Substitutions in a minibinder against an archaeal DUF4258 domain-containing protein

The target is a DUF4258 domain-containing protein from Archaea.

Target sequence: MEIIYDSHASGRLAERADQLGISIDDALGRVKETLLLGNVSKSKRSRRNLVYCKYFHDNTSFFVVCKRRGRRILIKTVIIKEGRE

Starting binder sequence: NEEEFEELMIKLLVILEFLKENSNDKEFVEYLEEKLDEIEKAGPSAIKFLIEVLKKAMEKFPKVMEALSQ

The predicted pose of the binder on its target:
Amino acid sequence: MEIIYDSHASGRLAERADQLGISIDDALGRVKETLLLGNVSKSKRSRRNLVYCKYFHDNTSFFVVCKRRGRRILIKTVIIKEGRE
Amino acid sequence: NEEEFEELMIKLLVILEFLKENSNDKEFVEYLEEKLDEIEKAGPSAIKFLIEVLKKAMEKFPKVMEALSQ
């Protein structure tokens, strides 16, 4: 299984994580945790995309917008917000 | 339903990656790879089987899954 980030998604993740004091390795790990343990919903903007959401101990929520292509998971965007949601 | 199938497939794929990275149980990894191949060939009609396989995968390494949520 391969997790593949869309062309700008990994850079935006790194920038947002840095703003919040979350290391890039920690942020990447949280994306995987969100896919595994998070709540899932359908993207309002695209029927092919799923949105996974997970709340973390530092009062941070991750929203991972993604889709499956075979055995690969394409990350379209990652949104990090303060608070539960 | 195809949407539920996609959700569960993603969960199985993520679990398989974690087990490859964090487990020495190569036989169980091979079992999951074989079942994943069968499920992909059958498609959404195999969703009950996918659920059964996913339950086994989640039961195998609960400590790994819990640690990642912290």

All structures and binding effects described here are computed predictions, and none was measured in an experiment.

Q: The starting binder is the first reference, meaning the best design so far. Its E17, in helix 1, rests against target M1 and forms a salt bridge with target K32. What does E17R do?

A: It is predicted to diminish binding greatly, and is not kept. The variant cannot be placed reliably on the target. The likely cause is that arginine brings a positive charge to a lysine that previously had an acidic partner.

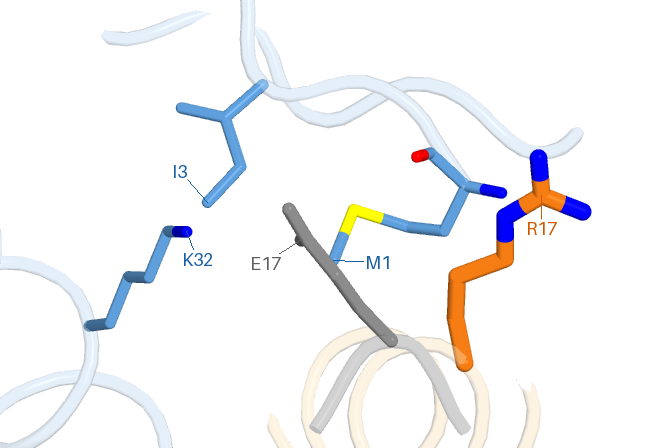
E17R overlaid on the reference pose near target M1, I3 and K32, with the old side chain gray, the new one orange and target residues blue. Only one of the repeated predictions is pictured each time, with dashes for its possible hydrogen bonds; the text counts only contacts that most of the models share.

Q: Binder E40, in helix 2, only grazes target R68, G70 and R71. How does E40D fare?

A: Predicted binding is essentially unchanged, so the reference stays. D40 forms a salt bridge with target R68, but the binder shifts and its V14 loses contact with target L35. The gain and loss may cancel.

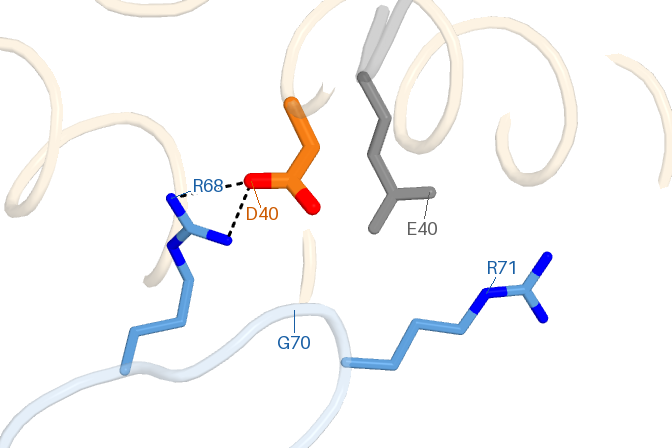
E40D with target R68, G70 and R71.

Q: Binder E7, in helix 1, lies against target strand residues V40 and L50. What follows from E7V?

A: Predicted binding is improved, and this variant becomes the reference. V7 touches target V40, though no longer L50. Glutamate had no salt bridge here, so a small nonpolar side chain probably suits this hydrophobic patch better than an unpaired charge.

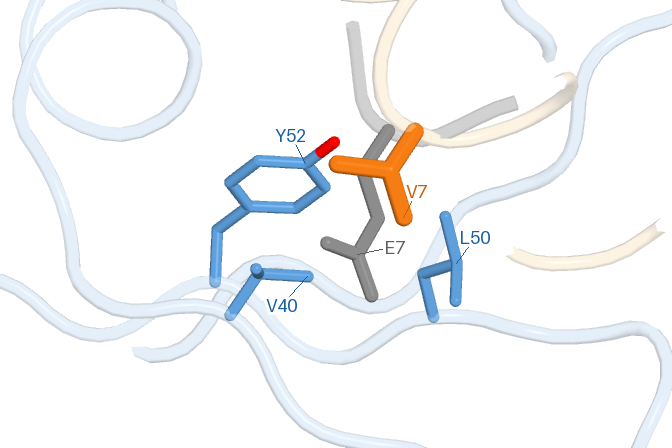
E7V with target V40, L50 and Y52.

Q: Binder M9, in helix 1, leans on target R68. What is the effect of M9D?

A: Predicted binding is sharply reduced, and M9 stays. D9 keeps the contact and adds a salt bridge to target R68, but the binder moves. Binder E6 switches from target R68 to K42, binder E3 loses its bridge to that lysine, and binder L13 leaves target I73. The new ion pair seems to come at the expense of a better overall arrangement.

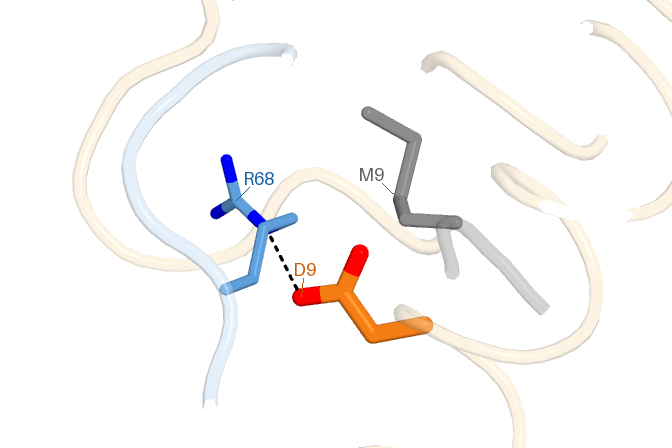
M9D with target R68.

Q: Binder E6, in helix 1, forms a salt bridge with target R68. What happens with E6R?

A: The substitution is predicted to diminish binding severely and is dropped. No dependable bound arrangement emerges. Reversing the charge presumably turns attraction to target R68 into repulsion.

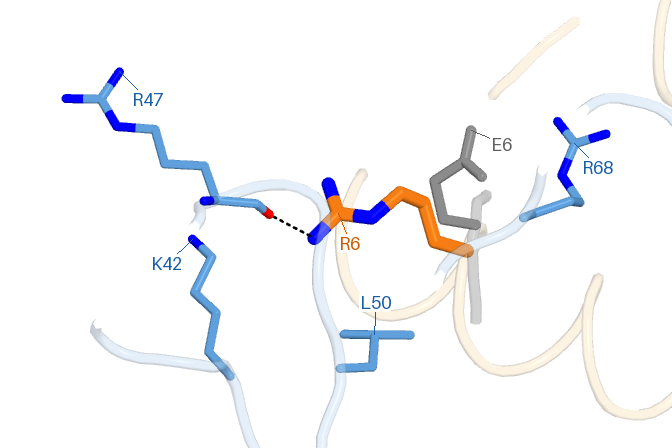
E6R with target K42, R47, L50 and R68.

Q: Binder L13, in helix 1, nestles against target R68, R71 and I73, while binder D37, in helix 2, forms a salt bridge with target R71. What do L13Y and D37N do together?

A: Predicted binding is greatly reduced, and neither is kept. Y13 still touches target I73 but turns to target M1, E2 and I3, hydrogen bonding to their backbone. N37 holds target R71 by a hydrogen bond instead of a salt bridge. Target K32 also loses its bridge to binder E17 and its contact with binder F18. The bulkier ring, the lost charge or both could be responsible.

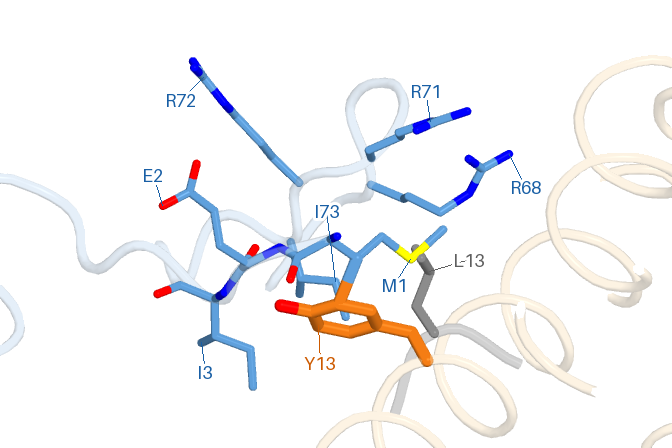
L13Y with target M1, E2, I3, R68, R71 and I73.

Q: Binder I10, in helix 1, sits among target Y52, R68 and I73. How does I10L compare?

A: It is predicted to diminish binding, so I10 remains. L10 touches target Y52 and I73 but not R68. Farther along, binder I15 parts from target L36, and binder E17 and F18 lose their interactions with target K32. Leucine has the same size as isoleucine but branches differently, which suggests that shape here helps seat the helix.

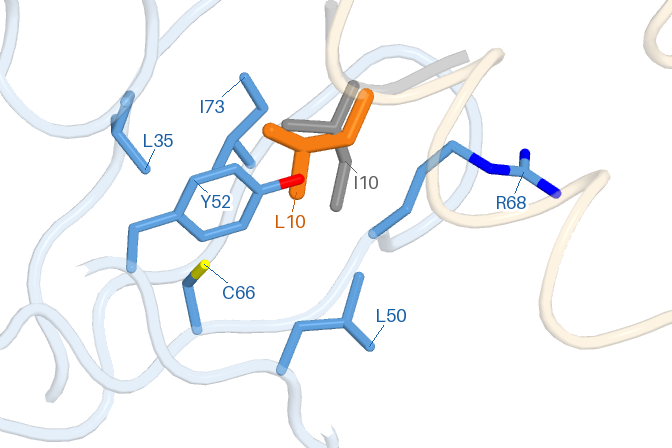
I10L with target L35, L50, Y52, C66, R68 and I73.

Q: Binder E6 pairs with target R68 in the reference. What does E6K do?

A: Predicted binding is strongly reduced, and the variant is set aside. As with E6R, the binder has no reliable placement. The similar results for two positive side chains point to charge as the problem, more than any feature of arginine's shape.

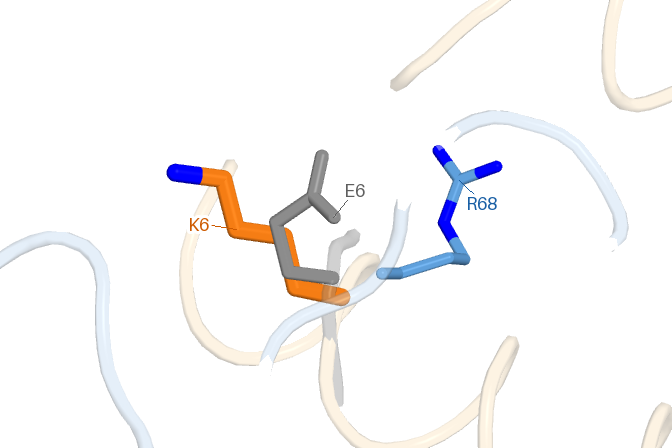
E6K with target R68.

Q: Binder K20, in helix 1, makes only glancing contact with target M1. What comes of K20F?

A: Predicted binding is reduced, and K20 is retained. F20 finds no lasting partner on the target. Binder E17 gains contact with target M1, and binder E40 forms a salt bridge with target R71, so the contacts do not readily explain the decline.

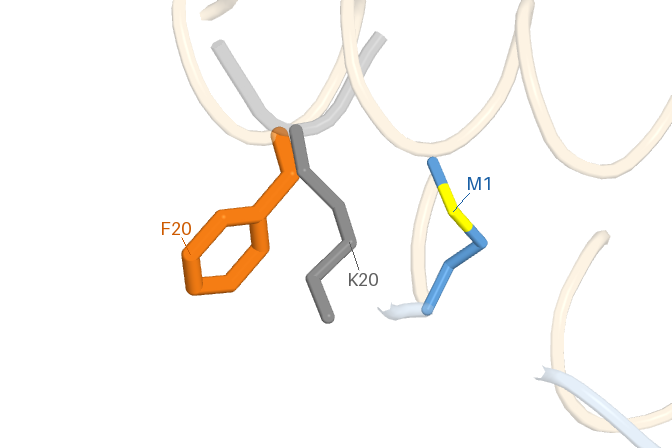
K20F with target M1.

Q: In helix 1, binder I10 contacts target Y52, R68 and I73, and binder E21 forms a salt bridge with target K32. What is the result of I10D with E21Y?

A: The pair is predicted to diminish binding greatly and is discarded. The modelled complex is too uncertain to show new contacts. Placing a charge in a largely hydrophobic site is probably costly, as may be the removal of a salt bridge, but the two effects cannot be separated.

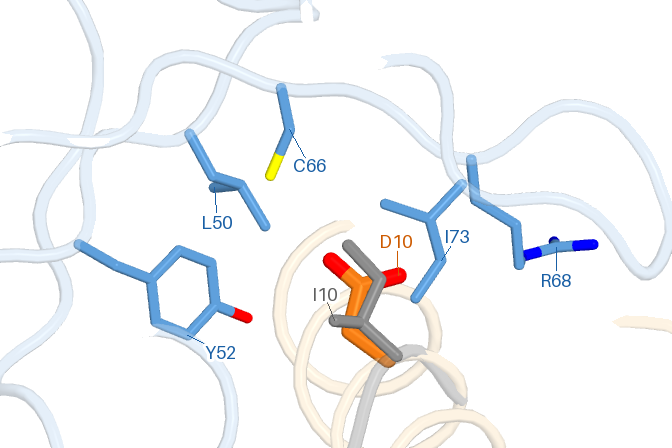
I10D overlaid on the reference pose, with target L50, Y52, C66, R68 and I73.

Q: Binder M9 lies against target R68. How does M9F fare?

A: Predicted binding is reduced, leaving the reference as it is. F9 also lies against target R68, and binder E17 gains contact with target M1. These contacts offer no clear cause, though flexible methionine may fit beside the arginine better than a rigid ring.

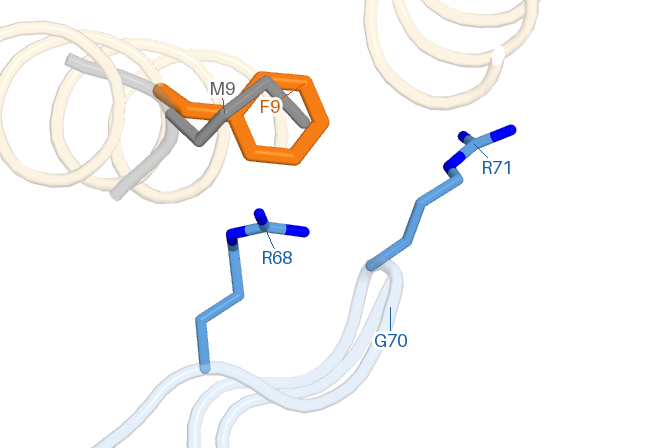
M9F with target R68, G70 and R71.

Q: Binder E3, early in helix 1, touches target K42 and forms a salt bridge with it. Binder E17 now touches target I3 and bridges to target K32. What do E3F and E17D do together?

A: They are predicted to boost binding, and both join E7V in the new reference. F3 gives up the salt bridge but spreads over target V40, S41, K42 and L50. D17 keeps the bridge to target K32, although it lies near the like charge of target E2. The ring's broader packing is a plausible source of the gain, but neither substitution is tested alone.

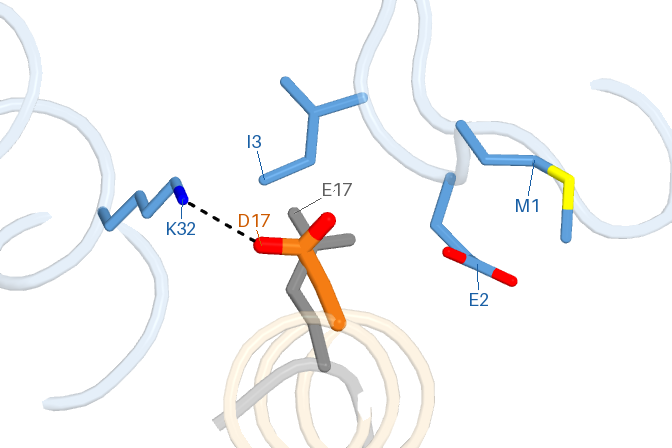
E17D with target M1, E2, I3 and K32.

Q: Binder F18, in helix 1, touches target K32 and L36 in the starting design but has no persistent target contact in the current reference. What does F18I do?

A: Predicted binding is greatly improved, and F18I is carried forward. I18 and binder V14 both settle against target K32, binder D17 meets target I3, and binder F61 reaches target L37, while binder I15 leaves target L36. The smaller side chain may let helices 1 and 3 fit more snugly against the target helix.

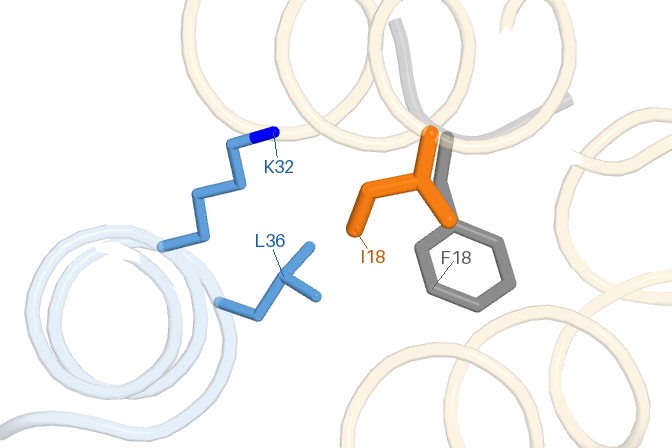
F18I with target K32 and L36.

Q: Binder V64, in helix 3, just brushes target L36. What is the effect of V64P?

A: It is predicted to diminish binding and is not adopted. P64 makes no stable target contact, and binder I18, F61 and M65 lose their respective contacts with target K32, L37 and E33. Proline lacks the backbone NH needed for helical hydrogen bonding, so it probably distorts helix 3 and the packing nearby.

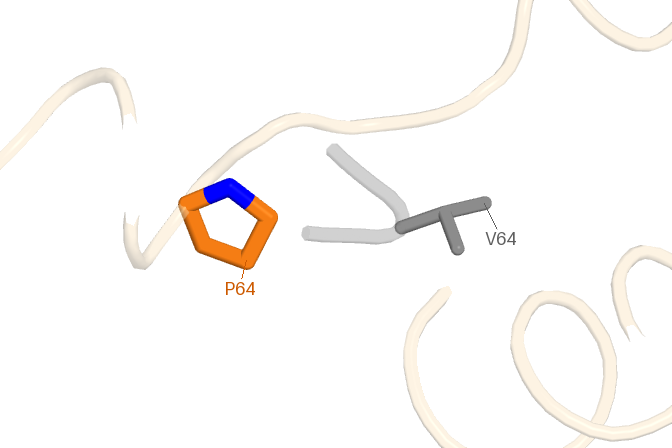
V64P, with the reference binder overlaid on the variant's pose.

Q: Binder D17 touches target I3, lies near target E2 and forms a salt bridge with target K32. What happens with D17M?

A: Predicted binding is sharply reduced, so D17 stays. M17 still touches target I3 but cannot form the bridge. Binder L13 and L16 leave target E2, and binder V14 leaves target K32, although contacts appear with target L36 and R68. Together with E17R, this suggests that position 17 needs a negative charge, even with another acid nearby.

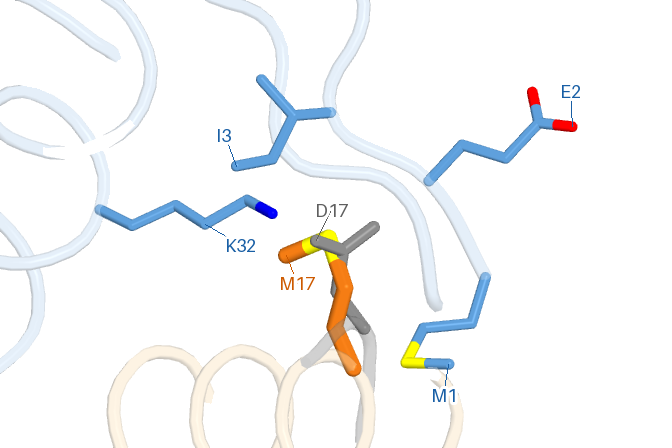
D17M with target M1, E2, I3 and K32.

Q: Binder E6 forms a salt bridge with target R68. Binder E33, in helix 2, lies near target E2 and both touches and bridges to target R71. How do E6Q and E33L fare together?

A: The combination is predicted to diminish binding, and neither is kept. Q6 hydrogen bonds to target R68, while L33 only skims target M1 and R71. In helix 3, binder F61 loses target L36 and binder L68 loses target G29. Giving up the salt bridges is a likely cause, though this variant cannot show what each substitution costs.

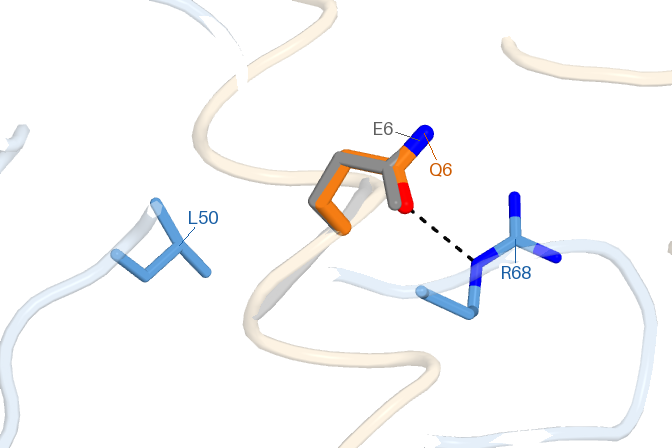
E6Q with target L50 and R68.

Q: Binder E33 pairs with target R71, close to target E2. What does E33L do alone?

A: Predicted binding is reduced, and E33 remains. L33 hardly reaches target R71, and binder I18 loses target K32, while binder I15 regains target L36. The salt bridge appears to be worth more than relief from the nearby like charge. Since E33L is unfavorable by itself, the effect of E6Q in the previous variant remains uncertain.

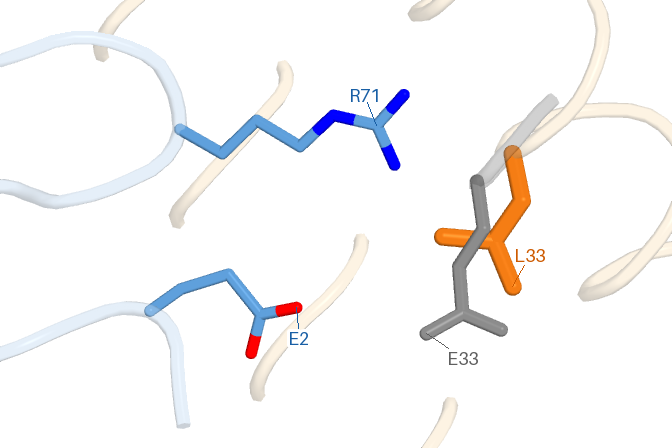
E33L with target E2 and R71.

The best design overall carries E3F, E7V, E17D and F18I. Its predicted binding is greatly improved over the start, and its interface is modelled with confidence.

Final binder sequence: NEFEFEVLMIKLLVILDILKENSNDKEFVEYLEEKLDEIEKAGPSAIKFLIEVLKKAMEKFPKVMEALSQ

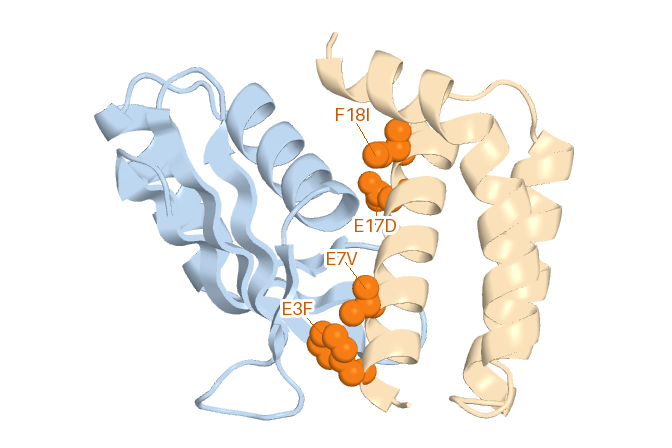
The whole final complex, with the target pale blue, the binder pale orange and the side chains that differ from the start as orange spheres.

The predictions favor a binder whose helix 1 presents a well-fitted nonpolar face to this target. Binder F3 and V7 cover the strand surface around target V40, although F3 is supported only in combination with D17. Binder I10 meets target L35, Y52 and I73, with binder M9 and L13 against target R68. Binder V14 and I18 rest on the target helix at K32, and binder F61, M65 and L68 extend that contact from helix 3. Shape appears to count for more than bulk, since isoleucine is preferred to leucine at position 10 and to phenylalanine at 18, and methionine to phenylalanine at 9.

Around this face, the predictions favor acidic side chains opposite the target's basic ones: binder E6 with target R68, binder D17 or E17 with target K32, and binder E33 with target R71. They disfavor a positive charge at binder position 6 or 17, a nonpolar replacement at 17 or 33, aspartate at 9, phenylalanine at 20 and proline at 64. Aspartate at 10 and tyrosine at 13 are also suspect, though each appears only alongside another substitution.